# Mutating a minibinder against a GCN5-related N-acetyltransferase

The target was a GCN5-related N-acetyltransferase from Bacillales, possibly a single domain of the protein.

Target sequence: MLRLIKTSVEQKEQILAFLEEWYERDERIVPTSVDRETTDFEAYVNTLRQKELRENIEEGWVPSTTYWLTDGEELLGAANIRHELNESLLKIGGHVGYGVKPSARGRGLATIQLQLALEKVKELGIERALITCNRTNVASRQVILNNGGVADTPYTEEDGTIVERFWIDLKG

Starting minibinder, 81 residues: MPKLADLSPDSPEFQALLDQFLKEFEEAKAQLKHPDQDARESAFYQALRRFMPRLKDRFETEEESNKFKKKLIEEAKKRLR

Structure prediction before any mutation:
Amino acid sequence: MLRLIKTSVEQKEQILAFLEEWYERDERIVPTSVDRETTDFEAYVNTLRQKELRENIEEGWVPSTTYWLTDGEELLGAANIRHELNESLLKIGGHVGYGVKPSARGRGLATIQLQLALEKVKELGIERALITCNRTNVASRQVILNNGGVADTPYTEEDGTIVERFWIDLKG
Amino acid sequence: MPKLADLSPDSPEFQALLDQFLKEFEEAKAQLKHPDQDARESAFYQALRRFMPRLKDRFETEEESNKFKKKLIEEAKKRLR
């Protein structure tokens, strides 16, 4: 059964294996929140949990919760759920940053992960979730559309990168 | 010759390695398009993962490597405050 779980010390070996898979392929880990030093694993867990609290958040940024997608045997993906949007997140990033580890891709898991993450967003009292992707990322766009994304005006970065922005109604 | 894991932070060799690591971090950080807290922390760890393998022949055990790495991280964070 696929589900989202929070970060805990009991998941040490699974988290290490998850992270190593991305590093071995020289891929940038998504979401960025999980890409942190693991030598002191209790500190790793504590840091991610403390990001849920505003008093631990750098001025101008927002609290967030990191979840992991599991099938009960391994971690397949991760999602970072922002509790609110600032001006930057309204343009790029939105409410959910999420990724599926390389070996688990091509199985429809990203669509399921976003669906489960949106339930967590709804639990925060958010009625419409903003999800973004680079225009060139066709797979990510399809994941958003499969979850009911409705296109809004894209944002163009200074380097010309076009970020597509979608709203998903959580009231239904 | 002293093991890297036993170097004092005040030693010239430790300080030279720290300077090299911080240069790696600054280069990684400079490539960030959106340098938020998570991105800067990721860049720090990315730099560390690139830096430590260059020293692998200077350690006999993983314990030695971790001891040095923890000291390097601690001293780097002091410099960045």

The site was a highly charged surface of loops and helices. The binder's second helix lay across target Y23, T32, D35, R36 and K51, while its third helix met target E37 and T39. The loop before the second helix reached target W61, I92 and E157. All structures and changes in binding were predicted, not measured. Each variant was made from the current lead, initially the starting design.

## 1. D38P and E41L

The predicted effect of D38P with E41L was far weaker binding. Both original residues, on binder helix 2, had formed salt bridges with target R36 and K51. The variant could not be placed reliably on the target. Lost negative charge or proline's backbone constraints might have been responsible, and the starting design stayed.

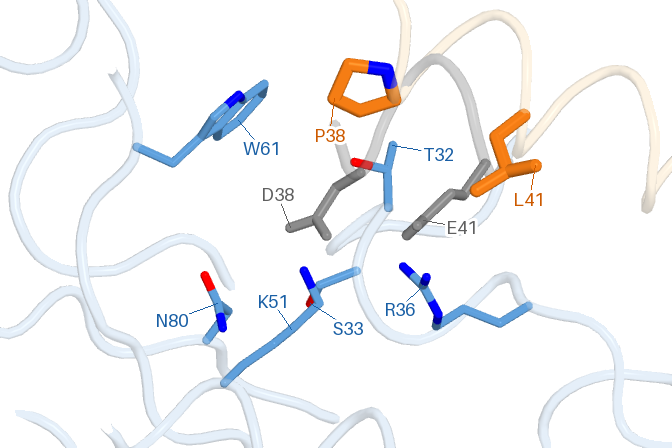
D38P and E41L near target R36 and K51, with old side chains gray, new ones orange and target residues blue. These views use one predicted model apiece and draw its polar contacts as dashes; only those that persist from model to model count as bonds in the text.

## 2. D36S and S42R

Swapping in D36S and S42R was predicted to leave a far weaker binder. Binder loop residue D36 had rested against target W61, and S42 in helix 2 had hydrogen-bonded to target D35. No dependable bound arrangement emerged. Arginine may have been too bulky for serine's place, although its effect was not isolated.

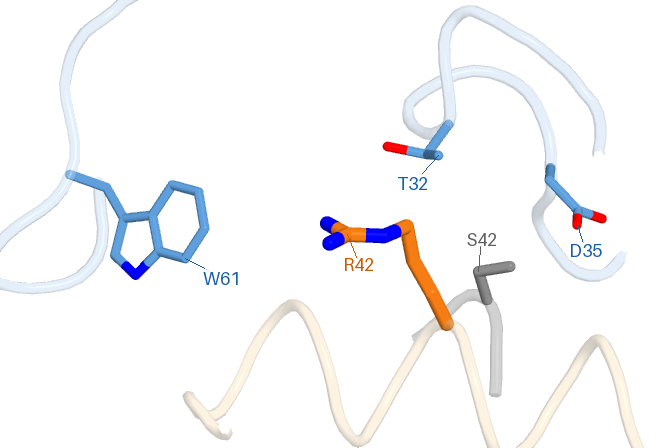
S42R with target T32, D35 and W61.

## 3. R40N and S42R

Against the target, the R40N/S42R variant performed far worse than the current lead in the predictions. It removed the charge pairing binder R40 with target E58, and its position on the target was again uncertain. Sharing S42R with variant 2 cast suspicion on that mutation without proving the case.

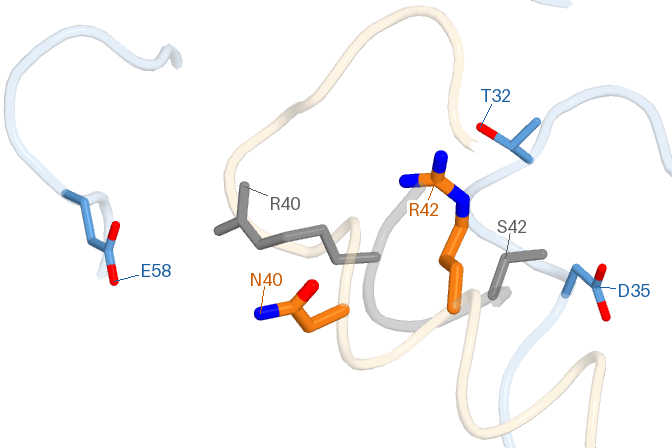
S42R and R40N with target T32, D35 and E58.

## 4. K70L

For K70L, the computed result was tighter binding. In binder helix 3, both lysine and leucine lay against target T39. Leucine plausibly suited threonine's methyl group better, and it avoided bringing along a charge that had no salt-bridge partner on the target. This variant became the current lead.

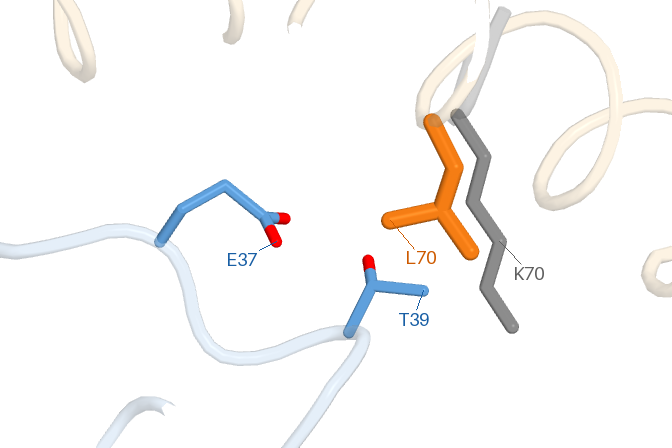
K70L beside target E37 and T39.

## 5. R49M

The expected effect of R49M was weaker binding. On binder helix 2, arginine had paired with target E20 and leaned on target Y23, whereas methionine only grazed that tyrosine. Reduced contact with the ring, or less positive charge near an acidic surface, could explain the decline. Arginine was retained.

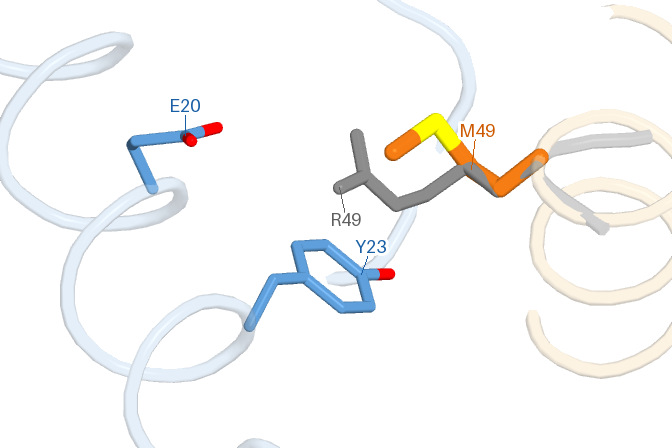
R49M with target E20 and Y23.

## 6. N66L and I73K

Introducing N66L and I73K left a far weaker predicted binder. These helix 3 positions had sat against target T39 and E37, respectively, but their replacements scarcely reached them. Lysine formed no salt bridge despite the nearby glutamate. Binder Y45 and Q46 also lost contact with target D35, suggesting a wider disturbance.

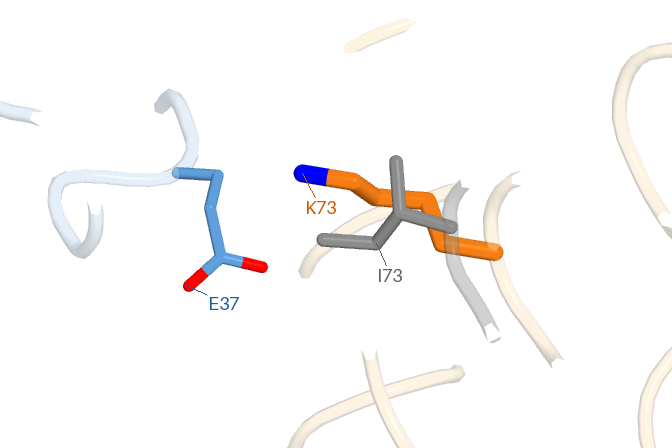
I73K beside target E37.

## 7. R50G

The R50G variant was predicted to perform on par with the current lead. Neither residue at this helix 2 position touched the target consistently. The salt bridge between binder R49 and target E20 disappeared, suggesting that it was dispensable and did not by itself explain variant 5. R50G was not adopted.

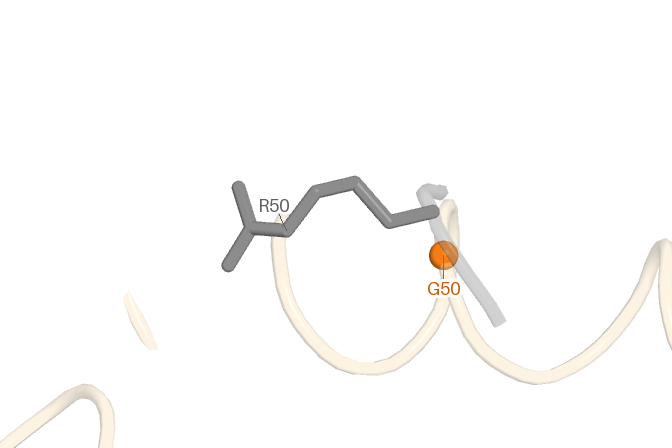
R50G, with no target residue close enough to draw.

## 8. Q46Y and K69H

Computed binding with Q46Y and K69H was far weaker. Binder position 46, in helix 2, traded a hydrogen bond to target D35 for contact with target R28. In helix 3, histidine hydrogen-bonded to target E37 and T39 but lacked lysine's salt bridge to that glutamate. Either loss might have outweighed the new contacts.

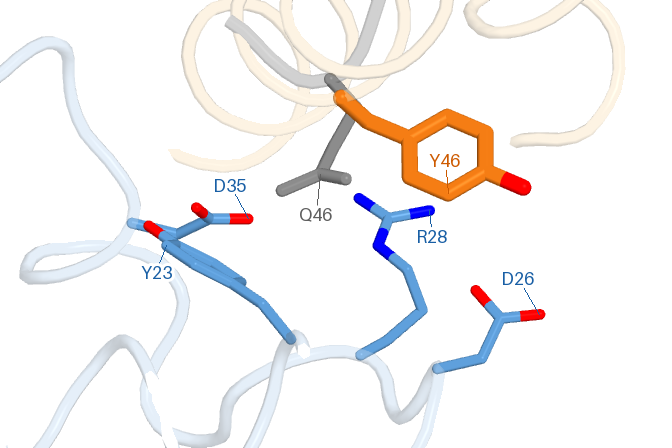
Q46Y among target Y23, D26, R28 and D35.

## 9. P2E

The modelled effect of P2E was neither stronger nor weaker binding. Near the binder's N-terminus, neither proline nor glutamate made lasting target contact. Binder R49 again lost its bridge to target E20 at no apparent cost, and the current lead stood.

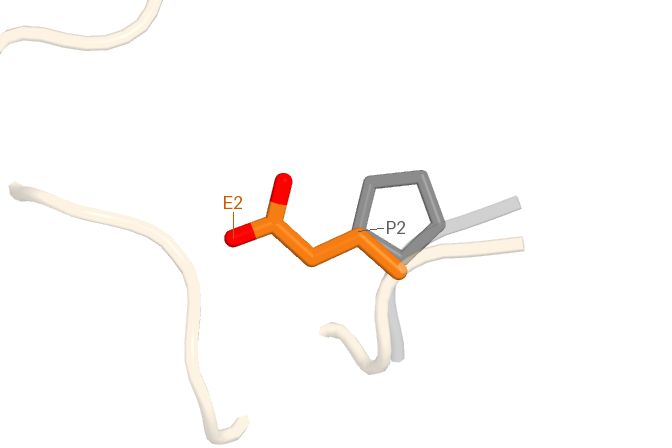
P2E, with no target residue within drawing distance.

## 10. E41K and K69N

Swapping in E41K and K69N was expected to leave a far weaker binder. Position 41 gave up its bridges to target R36 and K51 and put a positive charge beside that arginine. Binder N69 hydrogen-bonded to target E37 and T39 but could not form an ion pair. Both mutations probably worsened the charge match.

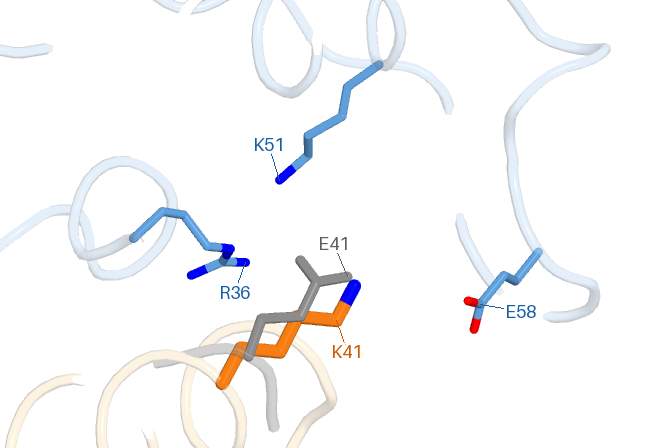
E41K with target R36, K51 and E58.

## 11. H34W and I73Y

In the predictions, the H34W/I73Y variant roughly matched the current lead. Tryptophan in the binder loop preserved histidine's contacts with target I92 and E157 and added target S88, K91 and Y155. Tyrosine, like isoleucine, lay against target E37. However, binder E41 lost its salt bridges, so gains and losses may have cancelled. Neither mutation was kept.

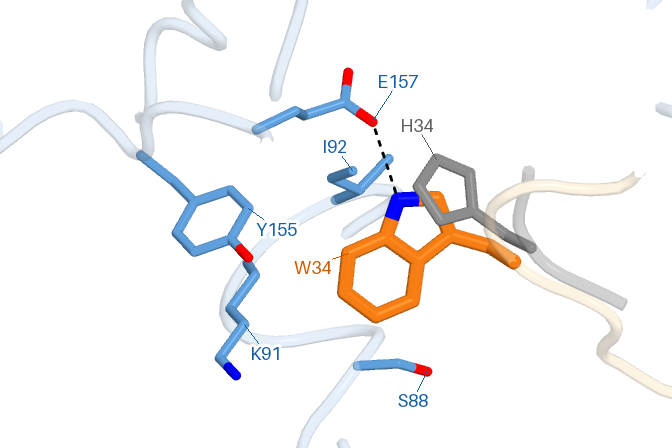
H34W among target S88, K91, I92, Y155 and E157.

## 12. S42K and Q46N

The calculation for S42K with Q46N gave far weaker binding. Binder K42 replaced serine's hydrogen bond to target D35 with a salt bridge, while the shortened N46 hardly reached that aspartate. Binder D38 also lost target T32, S33 and R36. As with arginine, a long side chain at position 42 may have crowded the interface despite its favorable charge.

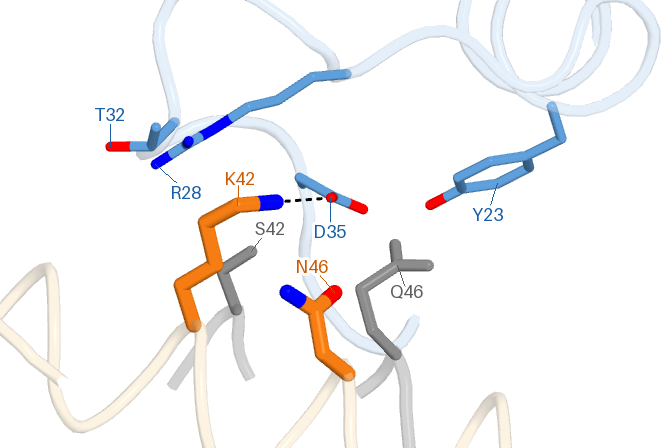
S42K and Q46N with target Y23, R28, T32 and D35.

## 13. A39N and Y45F

The predicted effect of A39N with Y45F, both in helix 2, was stronger binding. Alanine had only brushed target T32, whereas asparagine hydrogen-bonded to it. Phenylalanine kept tyrosine's contacts with target Y23, D35, R36 and E37. The new hydrogen bond offered a plausible explanation, though this comparison could not separate the mutations. Both joined K70L in the current lead.

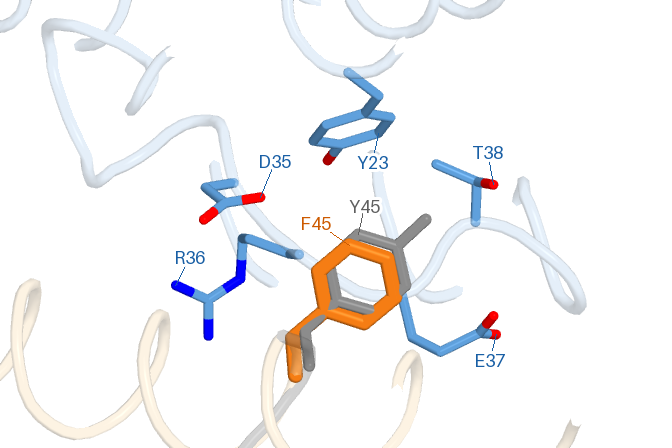
Y45F among target Y23, D35, R36, E37 and T38.

## 14. F45Y

Restoring tyrosine with F45Y left an about equally good predicted binder. Both rings touched the same target residues, so the hydroxyl appeared unimportant. Because this variant retained A39N, it pointed to that mutation as the likely source of the preceding gain. The current lead kept phenylalanine.

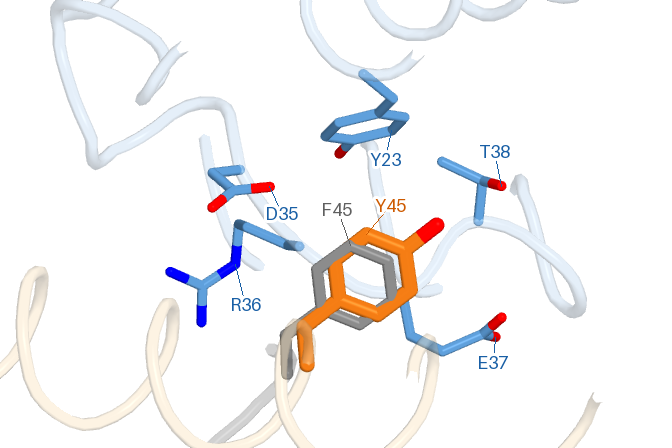
F45Y among target Y23, D35, R36, E37 and T38.

## 15. P35E and D36I

Against the target, the P35E/D36I variant was modelled as worse than the current lead. In the binder loop, position 35 still skimmed target W61 and position 36 still rested on it. Elsewhere, binder Q37, E41 and F45 lost packing against target E58, R36 and Y23, respectively. New contacts from binder S42 and R49 apparently did not compensate.

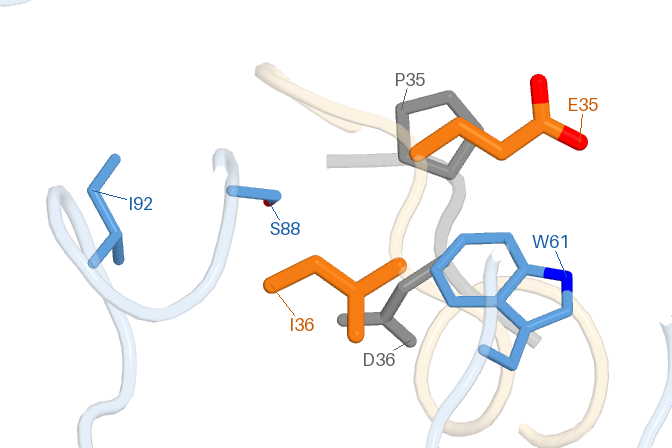
D36I and P35E with target W61, S88 and I92.

## 16. P35E and N66D

Computed binding with P35E and N66D was weaker. Binder position 35 remained marginal to target W61, and position 66 stayed against target T39, so the local contacts explained little. Binder Q46 lost its hydrogen bond to target D35, and binder K69 its packing against target E37. Extra negative charge near an acidic surface might have contributed. The pair was dropped.

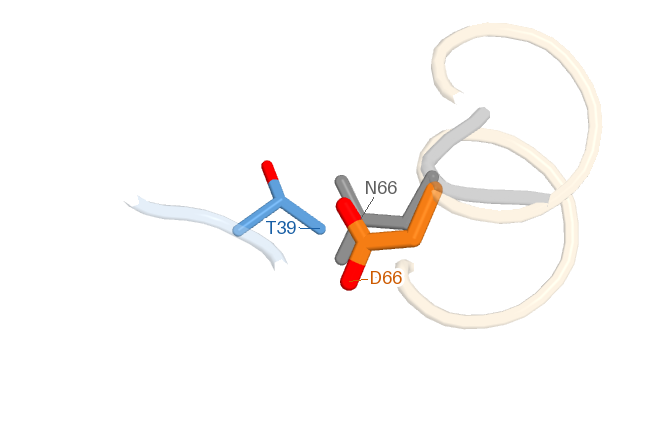
N66D beside target T39.

## The final design and what the target favored

The best design was variant 13, carrying A39N, Y45F and K70L. Its predicted binding was far better than the starting design's, and its interface was modelled with confidence.

Final sequence: MPKLADLSPDSPEFQALLDQFLKEFEEAKAQLKHPDQDNRESAFFQALRRFMPRLKDRFETEEESNKFKLKLIEEAKKRLR

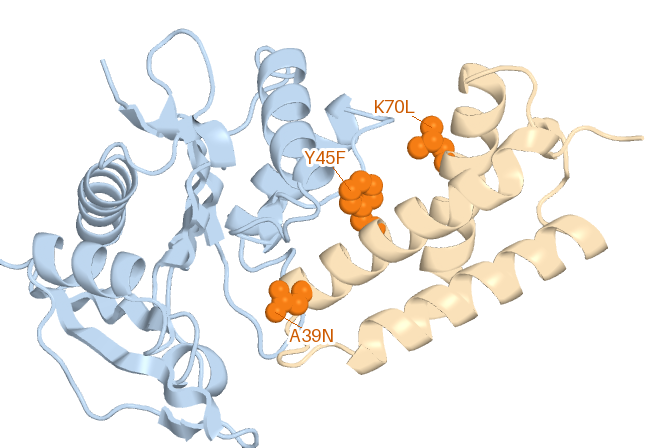
The final complex, with the target pale blue, the binder pale orange and side chains that differ from the start as orange spheres.

The predictions favored a second helix matched to the target's local charges: acidic D38 and E41 facing the target's R36/K51 patch, and basic R40 facing target E58. They also favored neutral hydrogen-bonding side chains, with binder N39 at target T32, and small S42 and longer Q46 at target D35. Either phenylalanine or tyrosine served at binder position 45, while arginine outperformed methionine at 49.

On helix 3, the preferred arrangement placed positive K69 and nonpolar I73 against target E37, with neutral N66 and nonpolar L70 against target T39. In the binder loop, H34 met target I92 and E157, and D36 met target W61. Binder K33 paired with target E157 and D159 but was never varied.

The predictions argued against removing the binder's acids at 38 and 41, placing long basic residues at 42, replacing Q46 or K69, or adding acids at 35 and 66. These cautions came from paired mutations, so each position's share remained uncertain. Overall, they favored modest local refinements that left the central contacts largely intact.